# Replacements in an antibody against a bacterial lipoprotein

The target was a bacterial periplasmic or secreted lipoprotein, possibly a single domain of it.

Target sequence: MSISSREAIRKIEADGWYKAGQTGDHIHFKHPTKPGKATIPHPNKDLTIKTIRSIEKQTGVSLR

Starting antibody Fv, numbered sequentially along each chain: VH: EVQLVESGGGLVQPGGSLRLSCAASGFTSSNYEMHWVRQAPGKGLEWVASIVMNKGSTSYADSVKGRFTISADTSKNTAYLQMNSLRAEDTAVYYCAREDHGGLSSIGALHYWGQGTLVTVSS VL: DIQMTQSPSSLSASVGDRVTITCRASQSIRYYLAWYQQKPGKAPKLLIYSASTLQSGVPSRFSGSRSGTDFTLTISSLQPEDFATYYCQQYYGDYFTFGQGTKVEIK

Predicted starting complex, target first:
Amino acid sequence: MSISSREAIRKIEADGWYKAGQTGDHIHFKHPTKPGKATIPHPNKDLTIKTIRSIEKQTGVSLR
Amino acid sequence: EVQLVESGGGLVQPGGSLRLSCAASGFTSSNYEMHWVRQAPGKGLEWVASIVMNKGSTSYADSVKGRFTISADTSKNTAYLQMNSLRAEDTAVYYCAREDHGGLSSIGALHYWGQGTLVTVSS
Amino acid sequence: DIQMTQSPSSLSASVGDRVTITCRASQSIRYYLAWYQQKPGKAPKLLIYSASTLQSGVPSRFSGSRSGTDFTLTISSLQPEDFATYYCQQYYGDYFTFGQGTKVEIK
Repeated sequence: MSISSREAIRKIEADGWYKAGQTGDHIHFKHPTKPGKATIPHPNKDLTIKTIRSIEKQTGVSLR
Repeated sequence: EVQLVESGGGLVQPGGSLRLSCAASGFTSSNYEMHWVRQAPGKGLEWVASIVMNKGSTSYADSVKGRFTISADTSKNTAYLQMNSLRAEDTAVYYCAREDHGGLSSIGALHYWGQGTLVTVSS
Repeated sequence: DIQMTQSPSSLSASVGDRVTITCRASQSIRYYLAWYQQKPGKAPKLLIYSASTLQSGVPSRFSGSRSGTDFTLTISSLQPEDFATYYCQQYYGDYFTFGQGTKVEIK
């Protein structure tokens, strides 16, 4: 059902998102051609559905 | 500076139990993954288990599922490996190791290693 | 599970030789591959991560490369301190696996 932050990071990095910063356990990502930023809490072996959907909205990348 | 120190190894009979400890110092946060990696005498490295220290979520290699339990005490920055139903093939040096979370693409590479603690399972 | 097949299992070489060690992943792991050096009685030491990025403090004679699922560690001019066992490790997912190791011995 849920995915880990490592899986989420791997998927958005495959789409071209790169680490742009970090606040506490939250890693911030940017994309060279897509607007905005994405944020993934890491490490987290079991992301909440709310967090998964937020990342999908921010990145346009399916995490499932 | 960063240190990882394992303890708790020793000689134990098949079917017995041991608890290993990995004490971490020099880290500023408990929100990190700690790993156990073992090496049987004359053999290669085998990943065993990991835990997110402050969240308690875990992953296990198939070879140890149901027999080993990894846990954490964040107030002591210490991870534990409870090893039950030990078998001769569990004989190994057990290392704890940690990923580097410092914003590098090295997330998942094991940057920090302890010295190892020897577990011998012998009748 | 992602299997890492490392070759050769051992090799003999002389100081000054160019040494090449390979690992093949059973499926795509992109660039999420590390190389470690281990000397007898010591913990492994990280040499390379992200397939080709040299860890701080590691001599420049070590290099890594990737072609698809094939990964190579190269020592351009072997030194006396490089006689050790080398392991590759994938860290793509939440379960890590290591290659079987390559022992580099003096000829």

All structures and binding outcomes here were predicted by computer, and none was measured.

## CDR-L3 and the heavy-chain loops

Trial 1 combined heavy-chain I51V, S57E and E99W with light-chain Y91G, and was predicted to bind worse than the starting design. Heavy-chain E99 had formed a salt bridge with target R6, which tryptophan cannot do. Light-chain Y91 had hydrogen-bonded through its backbone to target R10, while heavy-chain S57 and, more faintly, I51 had touched target K45. The variant could not be placed reliably, and no single replacement could be blamed.

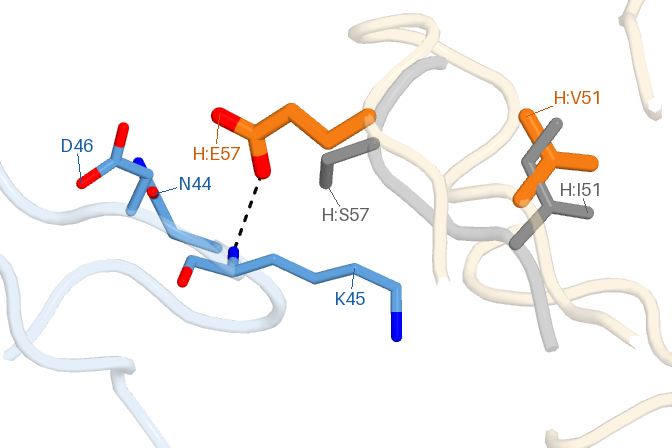
Heavy-chain S57E and I51V near target N44, K45 and D46, with old side chains gray, new ones orange and target residues blue. Only one of the repeated predictions is pictured each time, with dashes for its possible hydrogen bonds; a bond that most other predictions lack is treated as absent in the text.

Trial 2, light-chain Y92F, scored about level with the start and was not kept. Phenylalanine preserved both the packing against target R10 and the backbone hydrogen bond to it, suggesting that the hydroxyl added little in this setting.

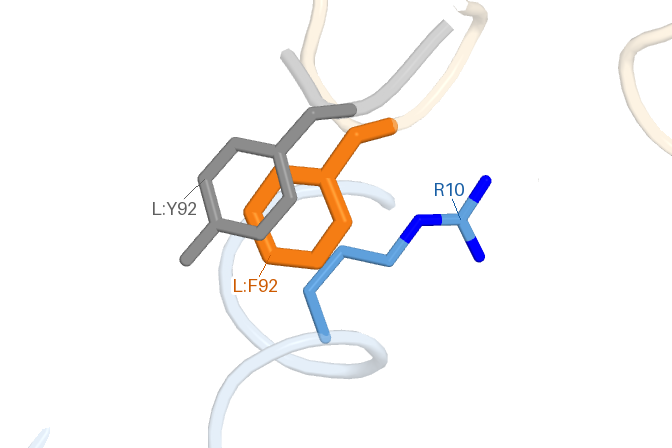
Light-chain Y92F beside target R10.

In trial 3, light-chain D94T scored below the start. The aspartate had made a hydrogen bond to target S4 and a salt bridge with R6, despite sitting near the like charge of target E7. Threonine can hydrogen-bond but is neutral, so the missing charge was a plausible cause, although the new binding geometry was uncertain.

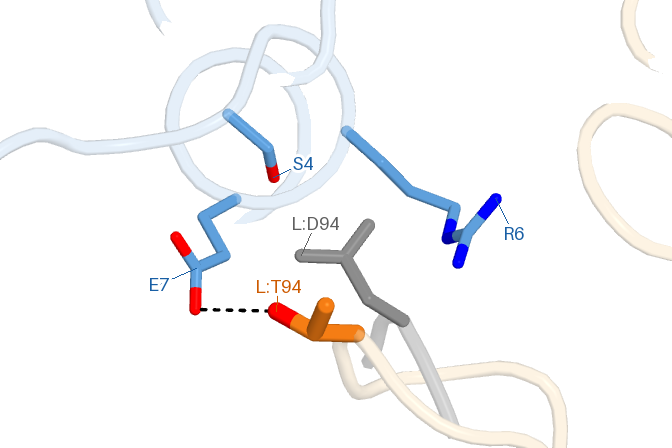
Light-chain D94T among target S4, R6 and E7.

Trial 4 tried light-chain D94L, which was also predicted to bind worse and gave no dependable model of the complex. Leucine is roughly the shape of aspartate but offers nothing polar to target S4 or R6. With both neutral replacements, any relief from repulsion by target E7 apparently failed to repay the loss.

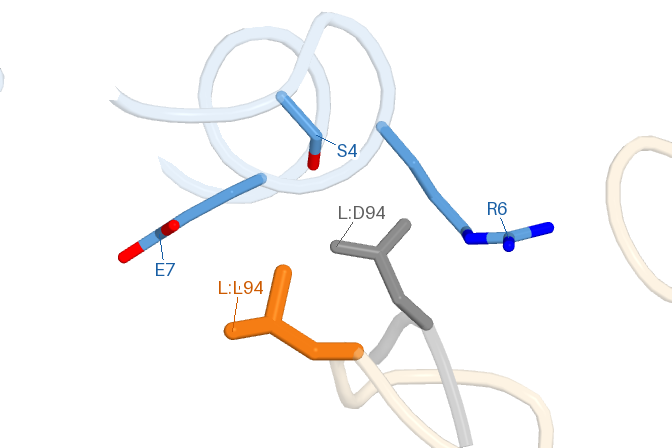
Light-chain D94L next to target S4, R6 and E7.

## CDR-H1, CDR-L1 and their neighbors

Trial 5 brought together heavy-chain E99I and G102L and light-chain Y31F and Y92H, and scored below the start. It removed the acid that paired with target R6 and put a smaller, more polar ring where tyrosine had rested on R10. Heavy-chain G102 and light-chain Y31 had only grazed target K19 and E13, respectively. With no trustworthy structure, these effects could not be separated.

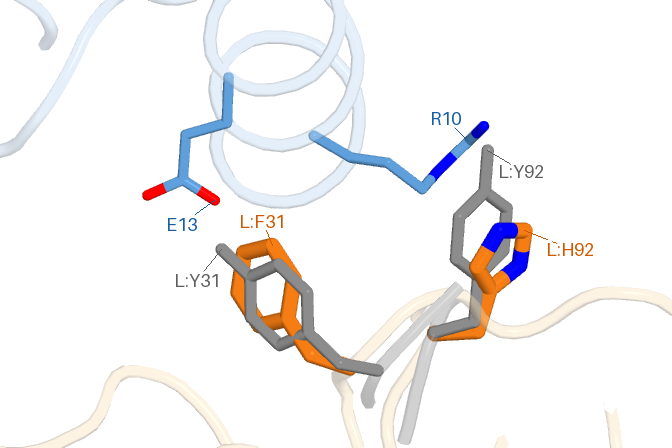
Light-chain Y92H and Y31F near target R10 and E13.

In trial 6, heavy-chain E33R and S59P with light-chain Y31F and D94L gave a design predicted to bind worse. Heavy-chain E33 had formed salt bridges with target R6 and K45, both of which arginine would be expected to repel, and proline lacked the hydroxyl that heavy-chain S59 had offered K45. The docking was uncertain, however, and light-chain D94L had already scored below the start on its own.

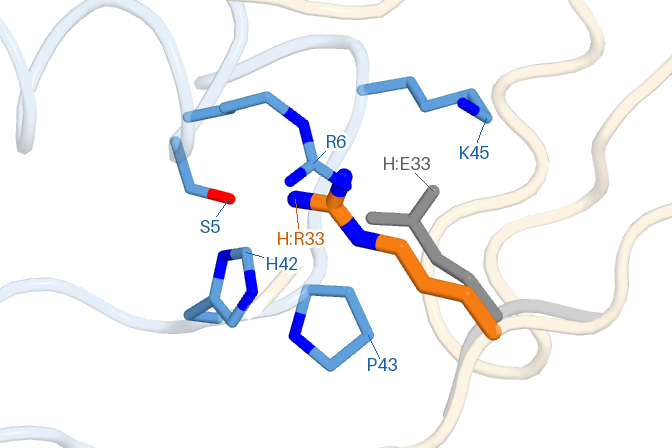
Heavy-chain E33R, laid onto the earlier design's pose, with target R6, P43 and K45.

Trial 7, heavy-chain S59Y, scored below the start. Serine had lain against target K45 and hydrogen-bonded to it. Tyrosine carries its hydroxyl much farther out on a bulky ring and may not have fitted, though the model was too uncertain to show this.

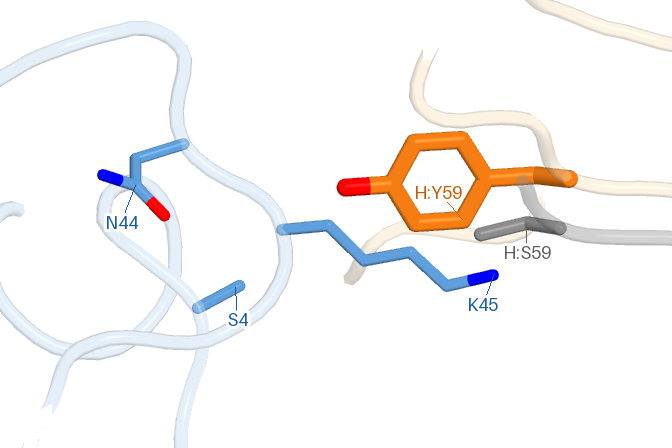
Heavy-chain S59Y near target S4, N44 and K45.

Trial 8 joined heavy-chain S50H to light-chain Y32I, G93A and F96Y, and was predicted to bind worse. Heavy-chain S50 had hydrogen-bonded to target K45. In the light chain, Y32 had packed against target R10 and hydrogen-bonded to E13, while F96 had leaned on target R6 and G93 had brushed it. Isoleucine offered neither ring nor hydroxyl, but this was only one possible cause in a complex that remained unresolved.

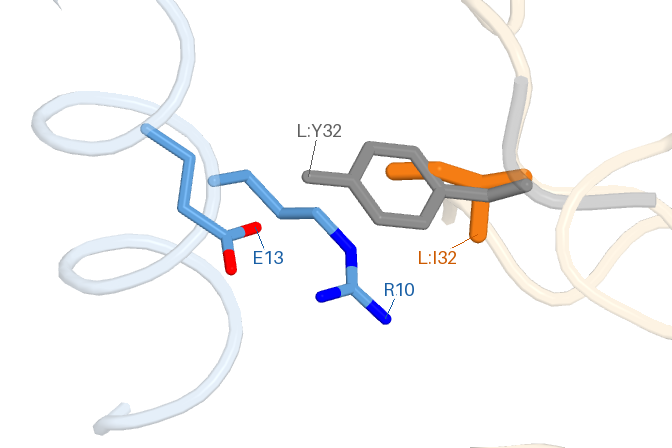
Light-chain Y32I, laid onto the earlier design's pose, beside target R10 and E13.

## Around CDR-H3

Trial 9, heavy-chain G108D, scored above the start and became the best design so far. Glycine had hardly reached target R6, whereas aspartate formed salt bridges with R6 and R10 and a hydrogen bond to H42. An acid plausibly suited these arginines, which lie a helical turn apart. The loop also seemed to shift: heavy-chain E99 lost its bridge to target R6, H101 its packing with target P43, and I107 its backbone hydrogen bond to target R10.

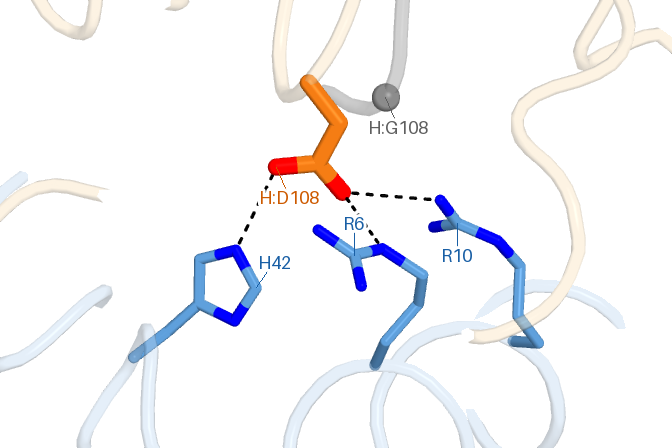
Heavy-chain G108D with target R6, R10 and H42.

In trial 10, heavy-chain T58V, E99Q and I107L with light-chain D94L were predicted to bind far worse than the best design so far. Heavy-chain T58 and E99 had been marginal contacts by then, and I107 had lain against target K19. No reliable arrangement emerged. Losing the light-chain D94 bridge to target R6 probably contributed, as trial 4 suggested.

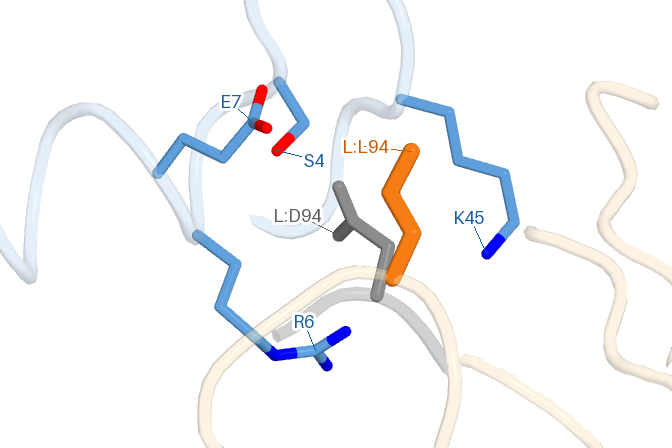
Light-chain D94L with target S4, R6, E7 and K45.

Trial 11 combined heavy-chain Y32S, L104A and D108N with light-chain Y91G, and scored far below the best design so far. Asparagine removed the charge that had paired with target R6 and R10, and glycine may have loosened the light-chain backbone bonded to R10. Heavy-chain Y32 and L104 had only skimmed target P43 and K19, respectively. The variant's placement was doubtful and the cause was not isolated.

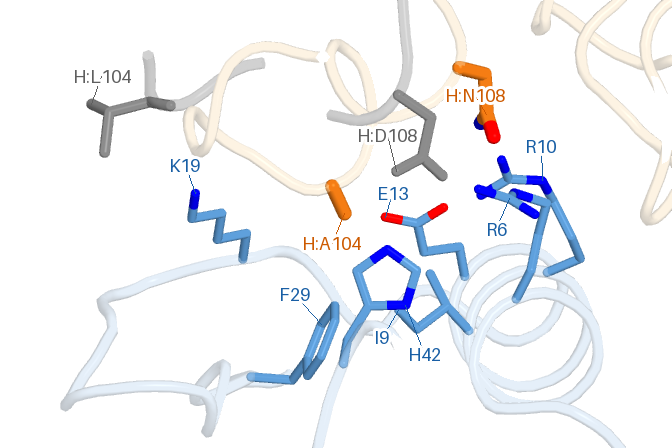
Heavy-chain L104A and D108N, laid onto the earlier design's pose, near target R6, R10, K19 and H42.

## The first CDR of each chain

Trial 12, light-chain Y32M, was predicted to bind worse than the best design so far. Tyrosine had covered target R10 and hydrogen-bonded to E13, but methionine kept only a faint touch on E13. Heavy-chain D108 also lost its bonds to target R6, R10 and H42. New contacts from heavy-chain S105 to target K19, and from S106 to target I9 and E13, apparently did not compensate.

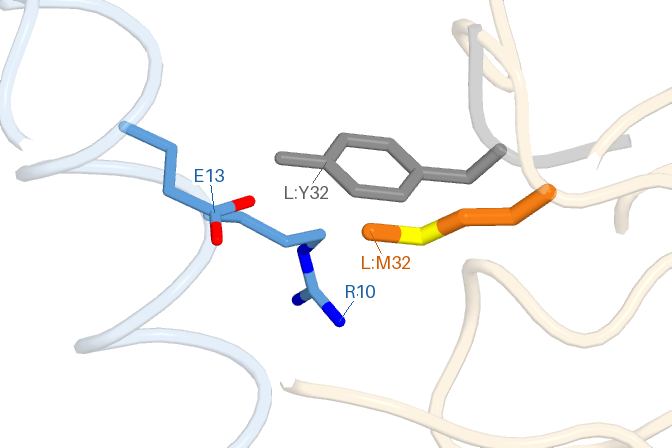
Light-chain Y32M beside target R10 and E13.

Trial 13 paired heavy-chain N31D with light-chain D94G and scored far below the best design so far. Heavy-chain N31 had sat against target D25 and hydrogen-bonded to the backbone of H42. The pair thus put an acid beside an acid while removing another from target R6. Either could have hurt, and the uncertain structure did not distinguish them.

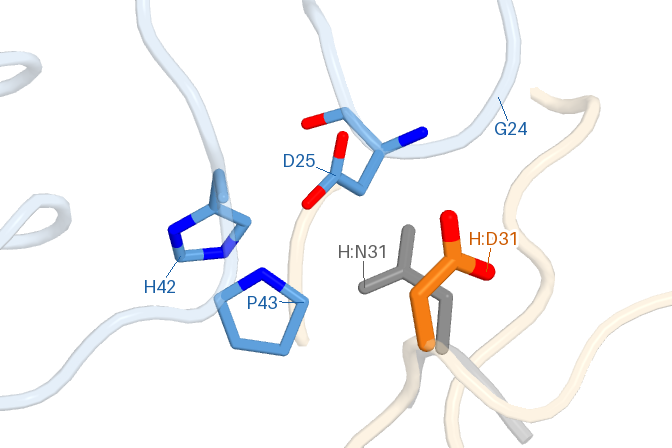
Heavy-chain N31D near target G24, D25, H42 and P43.

In trial 14, light-chain R30S left predicted binding essentially unchanged and was not carried forward. Packing against target A14 disappeared, while light-chain Y32 gained a hydrogen bond to target R10. The arginine's contact was probably minor or easily offset.

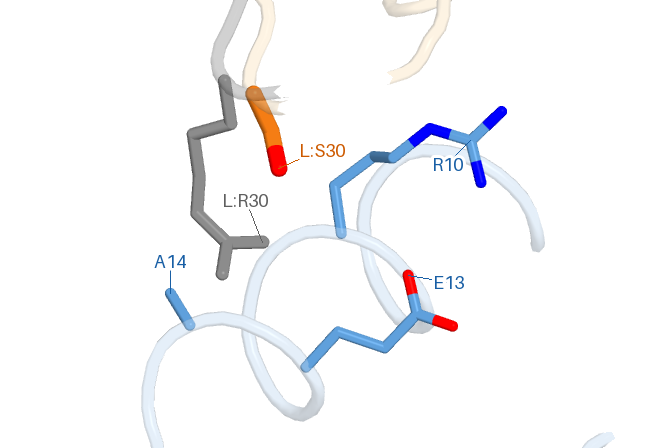
Light-chain R30S with target R10, E13 and A14.

## Around light-chain position 92

Trial 15 combined light-chain Y92F and G93T, scored above the best design so far, and took its place. Phenylalanine kept the contacts with target R10, and threonine, like glycine, only brushed R6. Light-chain D94 gained packing against target R6, while heavy-chain D108 lost its bridge to R10. Since Y92F alone had made little difference in an earlier background, threonine may have helped by steadying the loop, but it was never tested alone.

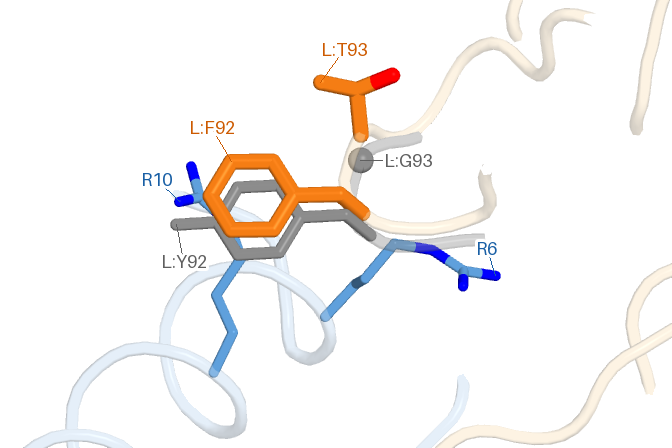
Light-chain Y92F and G93T near target R6 and R10.

Trial 16, heavy-chain S105N with light-chain F92G, was predicted to bind far worse than the best design so far. Heavy-chain position 105 lost its backbone hydrogen bond to target K19. Light-chain position 92 lost both its packing and its backbone bond with target R10, and D94 no longer packed against target R6. Side chains can evidently affect backbone contacts, perhaps through loop shape, though the replacements' separate shares were unknown.

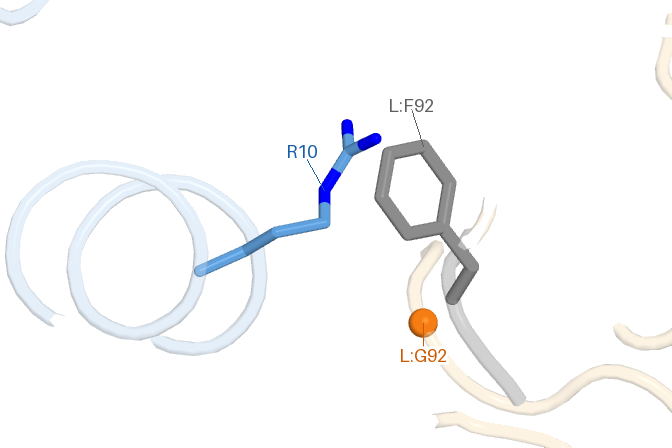
Light-chain F92G beside target R10.

Trial 17 made heavy-chain T58A and D100N and light-chain T53N and F92Y. It scored above the best design so far and was kept. The restored tyrosine retained the contacts with target R10 and added a further hydrogen bond to it. Heavy-chain position 58 still only grazed target K45, and the two new asparagines, like their predecessors, made no lasting target contact. The added bond may have helped, but the ring swap had been neutral in trial 2, so the contacts did not fully explain the gain.

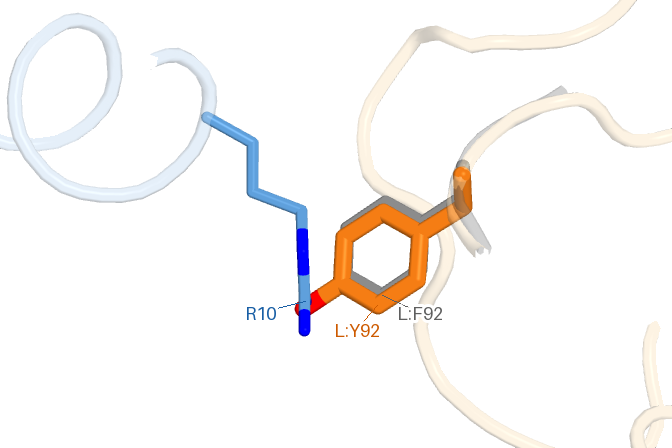
Light-chain F92Y next to target R10.

## The interface as a whole

The best design overall came from trial 17 and was predicted to bind far better than the start, with a confidently modelled interface. It carried heavy-chain T58A, D100N and G108D and light-chain T53N and G93T.

Final sequence: VH: EVQLVESGGGLVQPGGSLRLSCAASGFTSSNYEMHWVRQAPGKGLEWVASIVMNKGSASYADSVKGRFTISADTSKNTAYLQMNSLRAEDTAVYYCARENHGGLSSIDALHYWGQGTLVTVSS VL: DIQMTQSPSSLSASVGDRVTITCRASQSIRYYLAWYQQKPGKAPKLLIYSASNLQSGVPSRFSGSRSGTDFTLTISSLQPEDFATYYCQQYYTDYFTFGQGTKVEIK

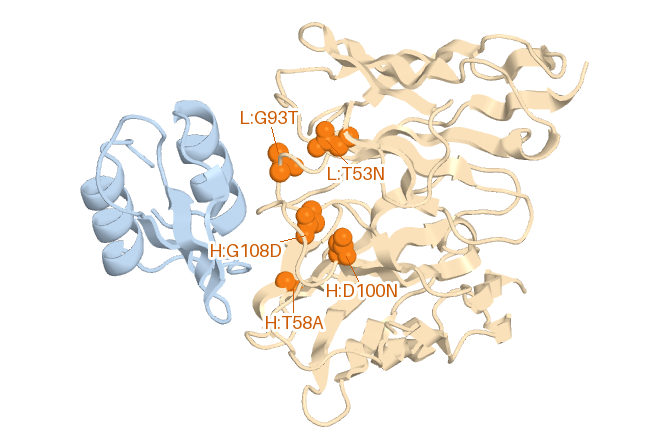
The final complex, with the target pale blue, the binder pale orange and side chains that differ from the start as orange spheres.

The predictions favored acids facing target R6, with light-chain D94 the best supported and heavy-chain E33 alongside it. Aspartate was also favored over glycine at heavy-chain 108, although its salt bridges did not persist in the final model. At target R10 they favored aromatic rings: tyrosine or phenylalanine at light-chain 92, and tyrosine at light-chain 32, which also bonded to target E13.

Near target K45, small hydroxyl-bearing side chains appeared suitable, particularly heavy-chain S59, with S50 and S57 nearby. Heavy-chain K55 paired with target D25, and S106 nestled against target I9, K19, I27 and F29, though neither position was varied.

The clearest things to avoid were a neutral residue at light-chain 94, a bulky ring at heavy-chain 59 and loss of the tyrosine at light-chain 32. On weaker evidence from combined replacements, the predictions also disfavored glycine at light-chain 91 or 92 and like charges facing target R6, K45 or D25.